User: How can a small helical binder cover a site where greasy aromatic rings lie among charged and polar groups? The target is a DUF4367 domain-containing protein from a Peptococcaceae bacterium.

Target: MAGRVCQTAFFVVVALIIQYYYLQGSVKAMAGLFKPYQYNCGAYEISTEFPSSADLHLTPDIGENMLLNIYFTDNKLKYRGYIQLWLLDDVERFLKDSKAKSTYDFISFSRMKVELHNYTGYQEEWTADFGGTFISAKEYWLEIKKSGEAVRISFFSDTAEFSEQQNKIMNHVINSLHLTTNE

Starting 92-residue minibinder: DDDDELDKEISKFIKKMFKELFKEFKDSSFYDDYPEAYKKLKKKLEKNPEYKKLKKKVKDSGYKDYQYFTEDINDLLFFLFIILEKDKKKKK

Modelled complex:
């Protein structure tokens, strides 16, 4: 009894130690990858964190309904998308109407209400077929309740799914998002 | 019914424009990143007489319809860039 119990306990302890060091390494890698980005847009400052391999660019031809359009890409970690600030006072209605009018050949689509720290809004997740090419998206539309504006953060890929690493990056970008009102 | 007809007209235009822009730019070497590609693609789109006419019709239909149209156009150009970039990588 003592010999078998001791051997089993030893393997369990060794497994927990290995798992602990693996998690430690993974956490340090993630923490070392991210750096802050900050953008001023009129009455707002938008800040978030992206992996250091990311390239973020302001798009020069902002549409009439947008106050900010930032394109991001990461050739090393293989994600891309944009951050946008929209003049919108009813995000739910806009998203429902946009979906109803959409011409995309959706393979899958979901929308769920989300609360992210100090923001409420919606997460949409979809895959669509664009003439034999799949585009997958995970999008966040976050209401700025007092201003009639919304922040859109959208991640896209040319594959049917996002990898677990891509999902972790997207979660970090979203969880580090801060909007600060300039008075 | 008039809203349905406008939605169908927009849908047909989006699909047509996607195919035309893809065909025109699939062998182009002019785009290297999205901000530059976006500027060129949008400039080409804005010179299109059918686009100008449709944009005005949507604007006259109301601000809400114009917001949806703006989203569709912005996303069209971005998805077109993604697909063009993927197509270019296959040829290399």
């Amino acid at each position: 009894m003592a010999g078998r119990v001791c051997q089993t306990a030893f393997f369990v302890v060794v497994a927990l130690i290995i798992q602990y060091y693996y998690l430690q390494g993974s956490v340090k890698a993630m923490a070392g990858l991210f750096k802050p980005y900050q953008y001023n847009c009129g009455a707002y400052e938008i800040s978030t964190e992206f992996p250091s391999s990311a390239d973020l660019h302001l798009t020069p031809d902002i549409g009439e309904n947008m106050l900010l359009n930032i394109y991001f890409t990461d050739n090393k970690l293989k994600y891309r998308g944009y951050i946008q600030l929209w003049l919108l006072d009813d995000v739910e209605r806009f998203l429902k109407d946009s979906k109803a009018k959409s011409t995309y050949d959706f393979i899958s689509f979901s929308r769920m209400k989300v609360e992210l720290h100090n923001y409420t809004g919606y997460q949409e997740e979809w895959t669509a077929d664009f003439g034999g090419t799949f585009i997958s998206a995970k999008e966040y539309w976050l209401e700025i309740k007092k201003s009639g504006e919304a922040v859109r953060i959208s991640f896209f890929s040319d594959t049917a799914e996002f990898s677990e690493q891509q999902n972790k990056i997207m979660n970090h970008v979203i969880n580090s998002l801060h909007l600060t009102t300039n008075e | 019914d008039d809203d349905d007809e406008l939605d169908k007209e927009i849908s047909k235009f989006i699909k047509k424009m996607f195919k035309e822009l893809f065909k025109e730019f699939k062998d182009s070497s002019f785009y290297d990143d999205y901000p530059e590609a976006y500027k060129k693609l949008k400039k080409k789109l804005e010179k299109n007489p059918e686009y100008k006419k449709l944009k005005k019709k949507v604007k006259d239909s109301g601000y809400k319809d114009y917001q949806y149209f703006t989203e569709d156009i912005n996303d069209l150009l971005f998805f077109l860039f993604i697909i063009l970039e993927k197509d270019k990588k296959k040829k290399k």

Expert: It has to bury the rings while leaving polar groups with partners or access to water. The starting binder relies mainly on helix 4. Its F79 sits among target Y104, W126, F130, I135 and F156, its E71 lies against target W86 and F94, and its D75 pairs with target R152. All structures and binding effects here come from computation, not measurement.

User: What does D72K do in helix 4?

Expert: Predicted affinity rises sharply, and this mutant becomes the running best. The aspartate has no stable partner on the target, whereas the lysine reaches target S102 and hydrogen-bonds to it. Binder S11 also gains a hydrogen bond to the backbone of target K101, while binder Y63 loses one to target N65. The new bonds may not be the whole explanation, since replacing an acid near binder E71 and D75 could also relieve crowded negative charge.

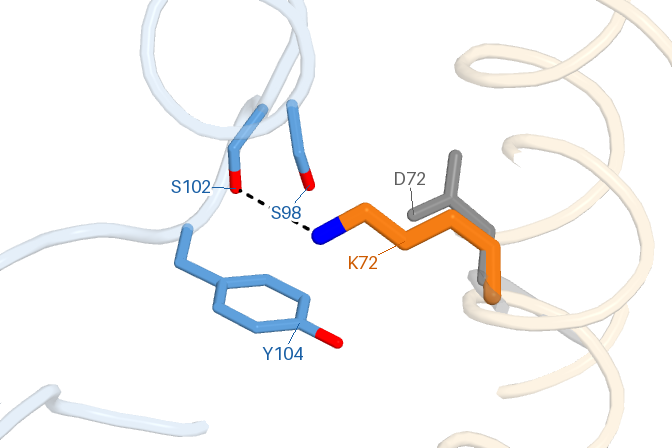
D72K is shown near target S98, S102 and Y104, with the old side chain gray, the new one orange and target residues blue. Throughout, dashed lines are the polar contacts of just the one model drawn; the text counts only contacts that most of the models share.

User: With K72 in place, what about K59L/E71L/F79L?

Expert: The ranking hardly moves, so the mutations are not kept. In helix 3, K59L removes a salt bridge to target E64. Binder L71 gives up the hydrogen bond to target S98 but adds target W141 to its aromatic neighbors, and binder L79 touches the same residues as the phenylalanine. Leucine seems tolerated at both aromatic patches, although gains and losses may cancel.

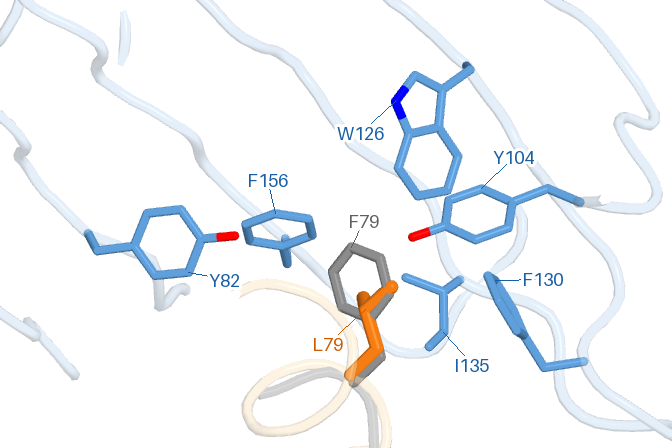
F79L is shown among target Y82, Y104, W126, F130, I135 and F156.

User: How does Y68N fare?

Expert: Its predicted effect is neutral, and Y68 stays. The tyrosine rests against target S98 and K101 and hydrogen-bonds to the latter's backbone. Asparagine still touches target K101 and bonds to the backbone of target F94 instead, which may make up for the missing ring.

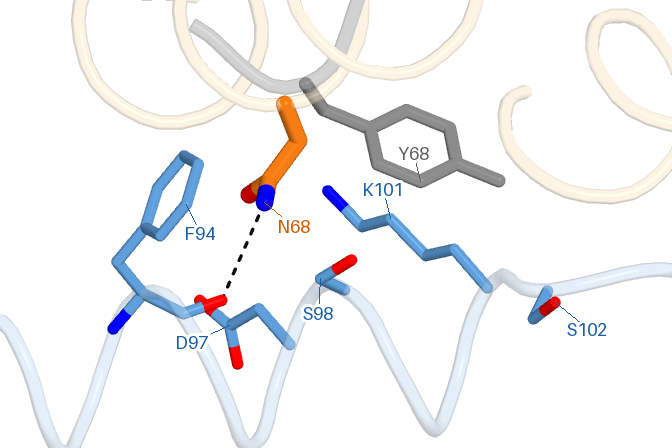
Y68N appears beside target F94, S98 and K101.

User: And Q67R/F78L/F81Y, all in helix 4?

Expert: This mutant ranks higher and becomes the running best. Binder R67 keeps the glutamine's contact with target F94 and its hydrogen bond to the L87 backbone, while extending over target N65 and L88. Binder L78 still meets target Y71, Y82 and F156 but leaves R80 and G81. Binder position 81 only grazes the target with either ring. The arginine's wider reach is a plausible cause, but the three effects cannot be separated.

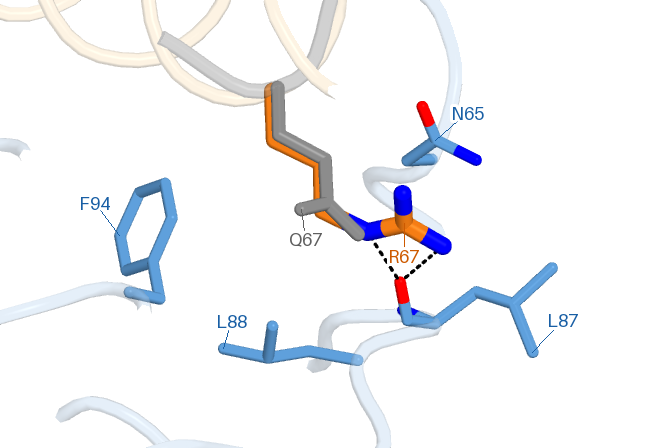
Q67R is shown with target N65, L87, L88 and F94.

User: What happens when S11D/R67K/I73L is added to that?

Expert: It is predicted to weaken binding greatly and is dropped. Binder K67 keeps the arginine's partners, and L73 touches target I62 as the isoleucine does. The visible loss is in helix 1, where D11 lacks the serine's hydrogen bond to the backbone of target K101. That may contribute, but the contacts do not clearly explain so large a fall.

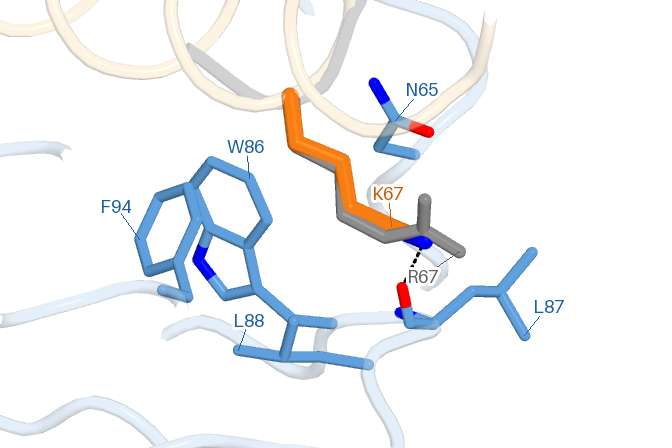
R67K is drawn near target N65, W86, L87, L88 and F94.

User: What about T70E?

Expert: Predicted affinity holds steady, so T70 remains. Both side chains touch target G63 and W86 and bond to the backbone of target E64. Glutamate trades contact with target M66 for hydrogen bonds to target N65, which may only repay the cost of taking water away from its charge.

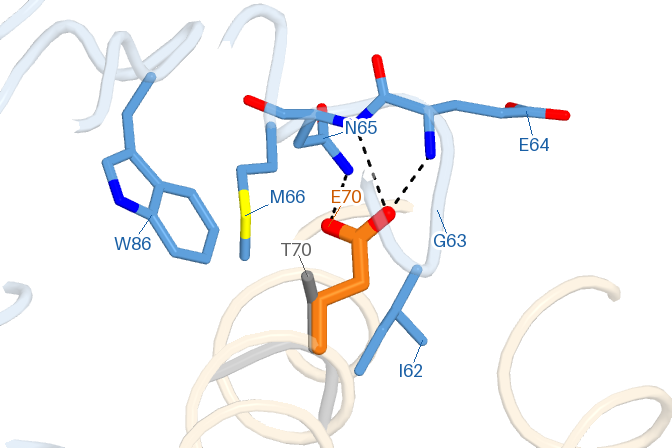
T70E lies beside target W86 and residues I62 to M66.

User: Does D3P, in the N-terminal loop, matter?

Expert: It ranks level with the running best and is not adopted. Neither residue makes lasting contact with the target, so the interface probably has little stake in this position.

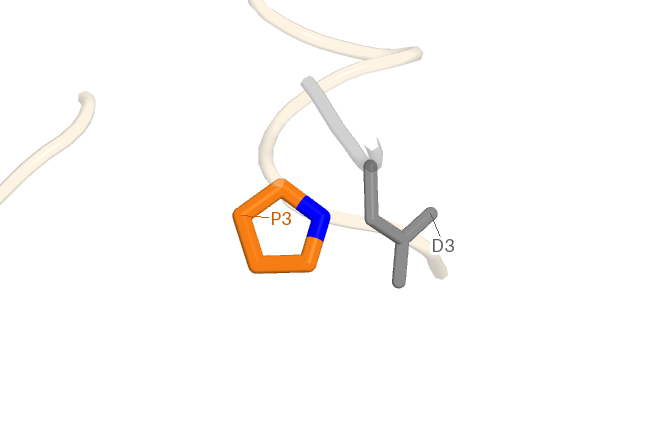
D3P is shown with the old binder laid onto the new pose and no target residue close enough to draw.

User: What does K86H do toward the end of helix 4?

Expert: Little changes in predicted binding, and the lysine stays. Both residues lie against target T133 and D158, and both hydrogen-bond to that aspartate, lysine doing so to its backbone. Either polar side chain appears to serve at this edge.

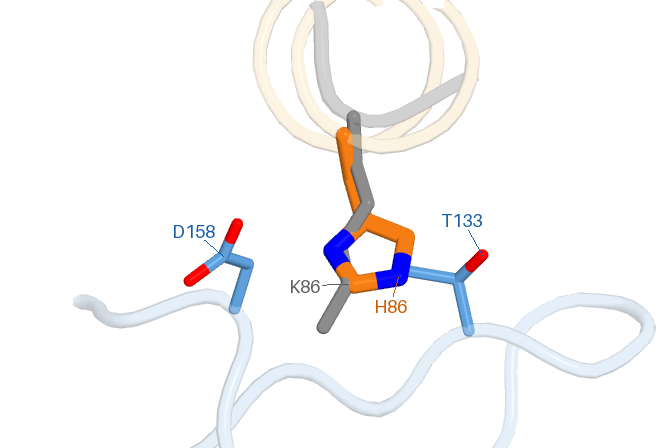
K86H appears with target T133 and D158.

User: And the charge reversal K89E?

Expert: It is computed to be neutral and is left out. The lysine has no regular target partner, while the glutamate comes near the like charge of target D158, and binder K86 loses its bond to that residue's backbone. Water may soften the repulsion at this rim.

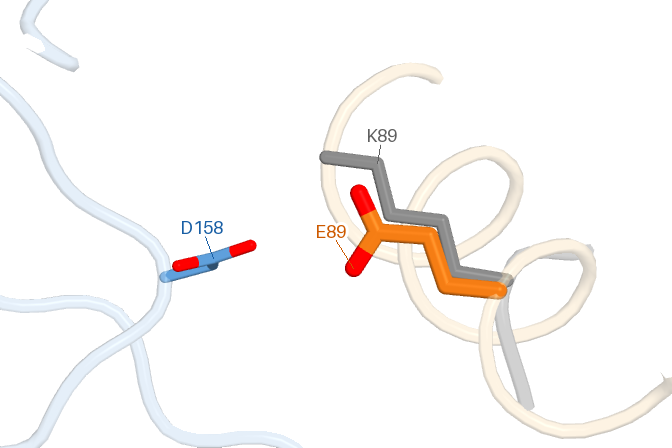
K89E is shown near target D158.

User: How does Y66N/R67M/I83V compare?

Expert: It ranks about the same, leaving the running best in place. Binder N66 loses the tyrosine's contact with target E64. Binder M67 gives up the hydrogen bond to target L87 but still covers target N65, L88 and F94, adding W86. Binder V83 keeps target T133 and falls short of F130 and I135. This suggests that a long side chain can serve at binder position 67 without a charge.

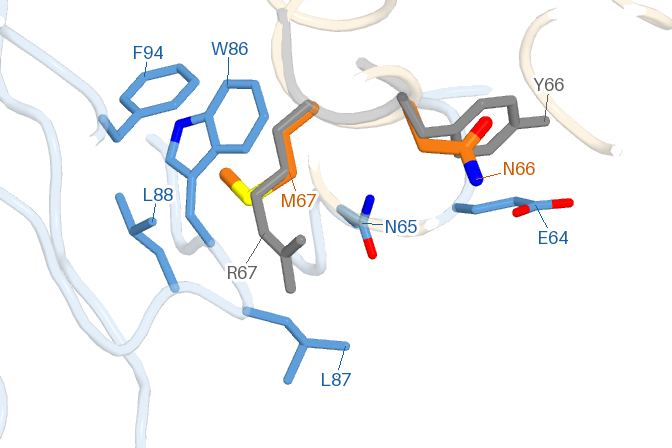
R67M and Y66N are drawn with target E64, N65, W86, L88 and F94.

User: What about D7E in helix 1?

Expert: There is no appreciable predicted effect, and D7 is retained. Glutamate still touches target K101 but loses the salt bridge. The hydrogen bonds from binder R67 to target L87 and from binder K72 to target S102 also disappear, so neither seems indispensable.

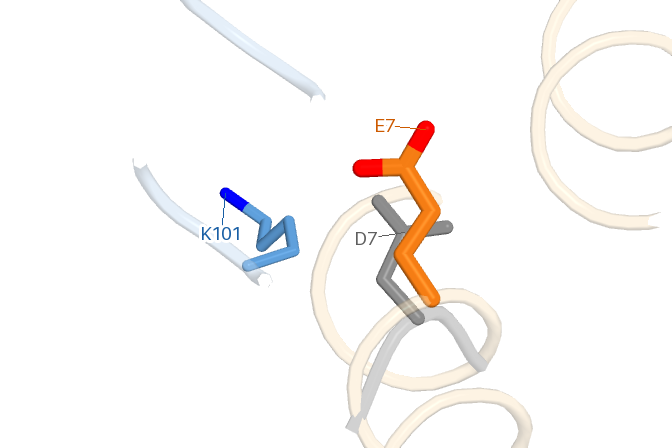
D7E is shown beside target K101.

User: What comes of D65Q/D75Y/L78Y?

Expert: Predicted affinity falls steeply, and the mutant is discarded. Its position on the target cannot be modelled reliably, so its contacts are unknown. In the running best, D65 has no steady partner, D75 bonds to target Y82 and R152, and L78 fits against target Y71, Y82 and F156. Two tyrosines might crowd this area while removing the salt bridge, but that is an inference.

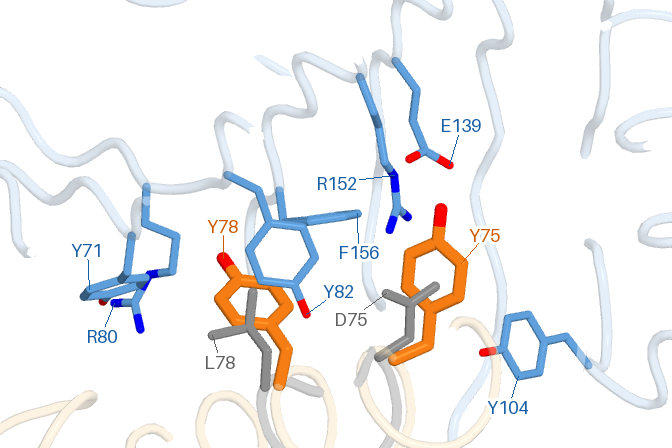
L78Y and D75Y are laid onto the earlier design's pose, near target Y71, Y82, R152 and F156.

User: And E71R/L78E/F79E?

Expert: This is computed to be strongly unfavorable and is not kept. The binder shifts on the target. Its R71 leaves target W86 and pairs with target E139, but sits near the positive R152. Binder E78 trades target Y71 for a salt bridge to R80, and binder E79 retains only target Y104 from the phenylalanine's pocket. Putting charges on hydrophobic surfaces probably costs more than the new salt bridges return.

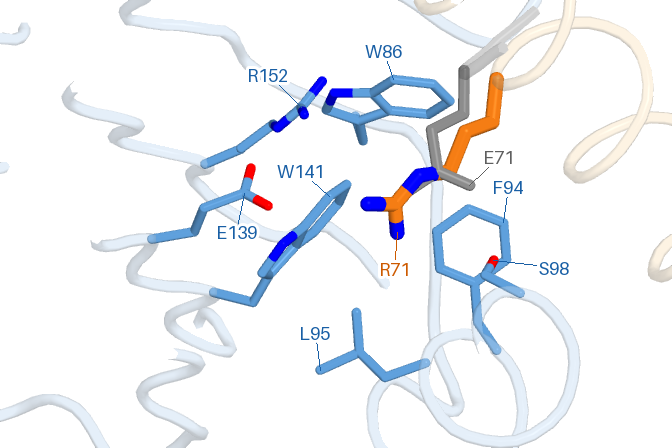
E71R is shown among target W86, F94, S98, E139 and R152.

User: What does Y68F do?

Expert: The prediction is essentially unchanged, so tyrosine stays. Phenylalanine keeps the contacts with target S98 and K101 but lacks the hydrogen bond to the K101 backbone. Together with Y68N, this suggests a fairly tolerant position.

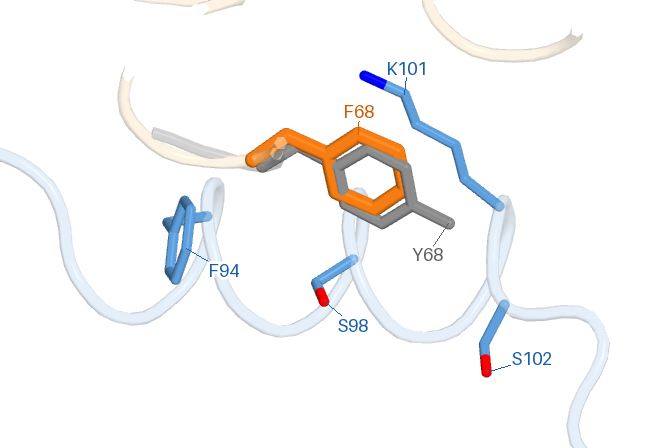
Y68F appears near target F94, S98, K101 and S102.

User: How about R67L/Y68L/K72F?

Expert: It ranks far lower and is set aside. Binder L67 gains target W86 but loses L88 and the bond to L87. Binder L68 adds contact with target F94 and D97 but loses the bond to K101, and binder F72 leans on target K101 instead of bonding to S102. Binder Y66 and T70 also lose contacts with the target loop at G63 and E64. Removing several polar groups together may be too much for this rim, though no single mutation can be blamed.

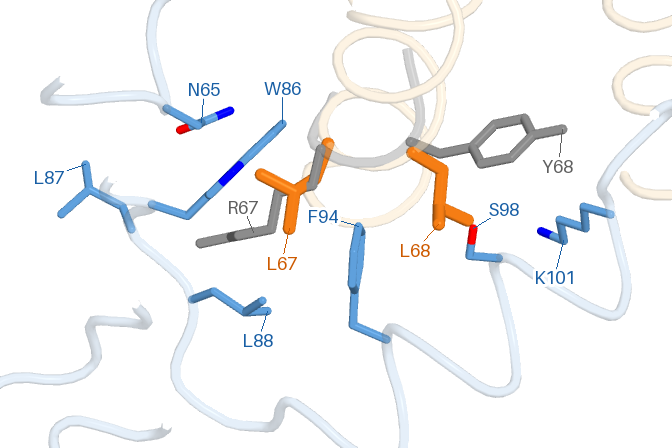
R67L and Y68L are drawn with target N65, W86, F94, S98 and K101.

User: What is the effect of E71D?

Expert: The predicted effect is negative, so E71 stays. Aspartate still touches target W86 and F94 and even gains a salt bridge to target R152, but it loses the hydrogen bond to target S98. Binder K42 and K72 lose hydrogen bonds as well. Since a mutant containing L71 ranks level without the S98 bond, the trouble may be aspartate's smaller nonpolar surface, which leaves its charge close to the rings.

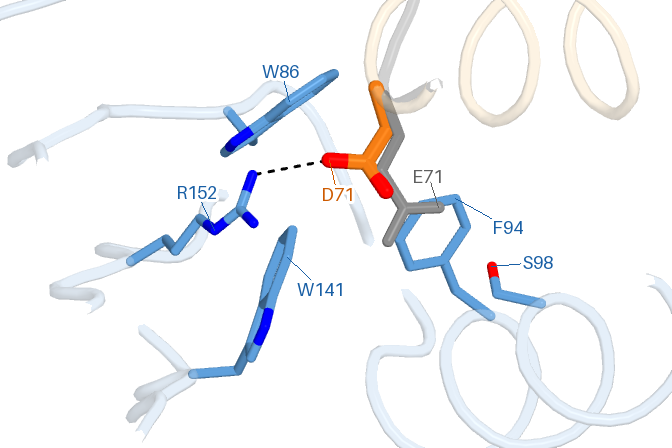
E71D is shown with target W86, F94, S98, W141 and R152.

User: And F18L in helix 1?

Expert: Predicted binding stays about where it is, and the mutation is not carried forward. Leucine touches target F130 just as phenylalanine does, so a ring seems unnecessary. The bond from binder K72 to target S102 again vanishes at no evident cost.

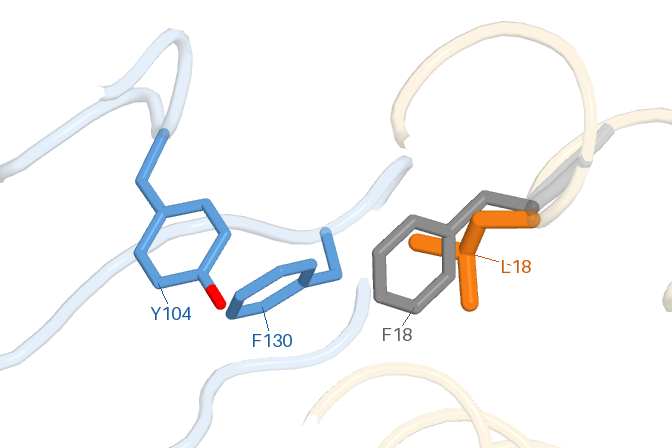
F18L appears beside target Y104 and F130.

User: What happens with E71M/K72I/L78E?

Expert: The combination is predicted to weaken binding and is rejected. Binder M71 loses the bond to target S98 while adding contact with W141 and R152. Binder I72 touches target Y104 in place of bonding to S102. Binder E78 again leaves target Y71 and pairs with R80, and binder S11 and Y68 lose their bonds to target K101. An acid beside the target's rings may be costly, but E78 is never tested alone.

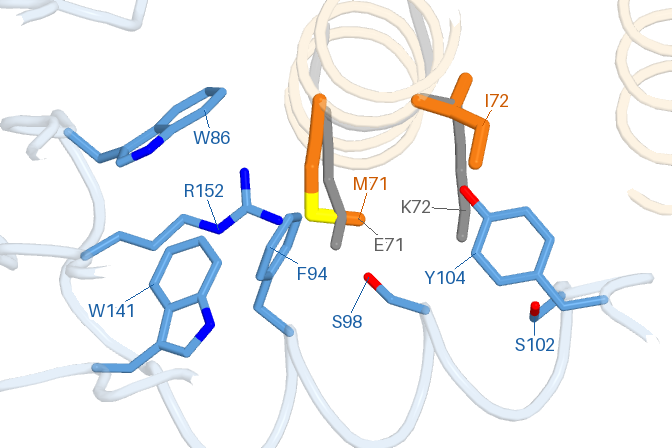
E71M and K72I are shown near target W86, F94, S102, Y104, W141 and R152.

User: Which design ranks highest overall?

Expert: The one carrying Q67R/D72K/F78L/F81Y. It ranks far above the start, and its interface is predicted with confidence.

Final sequence: DDDDELDKEISKFIKKMFKELFKEFKDSSFYDDYPEAYKKLKKKLEKNPEYKKLKKKVKDSGYKDYRYFTEKINDLLLFLYIILEKDKKKKK

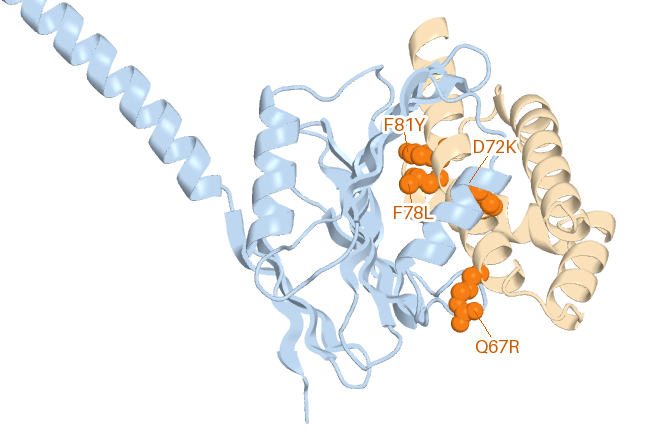
The whole final complex shows the target in pale blue and the binder in pale orange, with side chains that differ from the start as orange spheres.

User: So what does this target want from a binder?

Expert: The predictions favor an interface carried by helix 4, with hydrophobic residues at binder positions 78 and 79 against the target's aromatic surface. Leucine suits 78, and either phenylalanine or leucine appears to fit 79. Beside them, the top design keeps D75 paired with target Y82 and R152. Binder position 71 seems to need enough nonpolar surface to cover target W86 and F94, with glutamate preferred to aspartate.

Around that core, the clearest single preference is lysine over aspartate at binder position 72. A long side chain at 67 that reaches target L88 may also help, while the binder's ends tolerate the changes tried. The predictions disfavor acids at 78 and 79, paired tyrosines at 75 and 78, and making 67, 68 and 72 all hydrophobic, although each of those warnings rests on combined mutations. An extra salt bridge or hydrogen bond does not by itself ensure higher predicted affinity.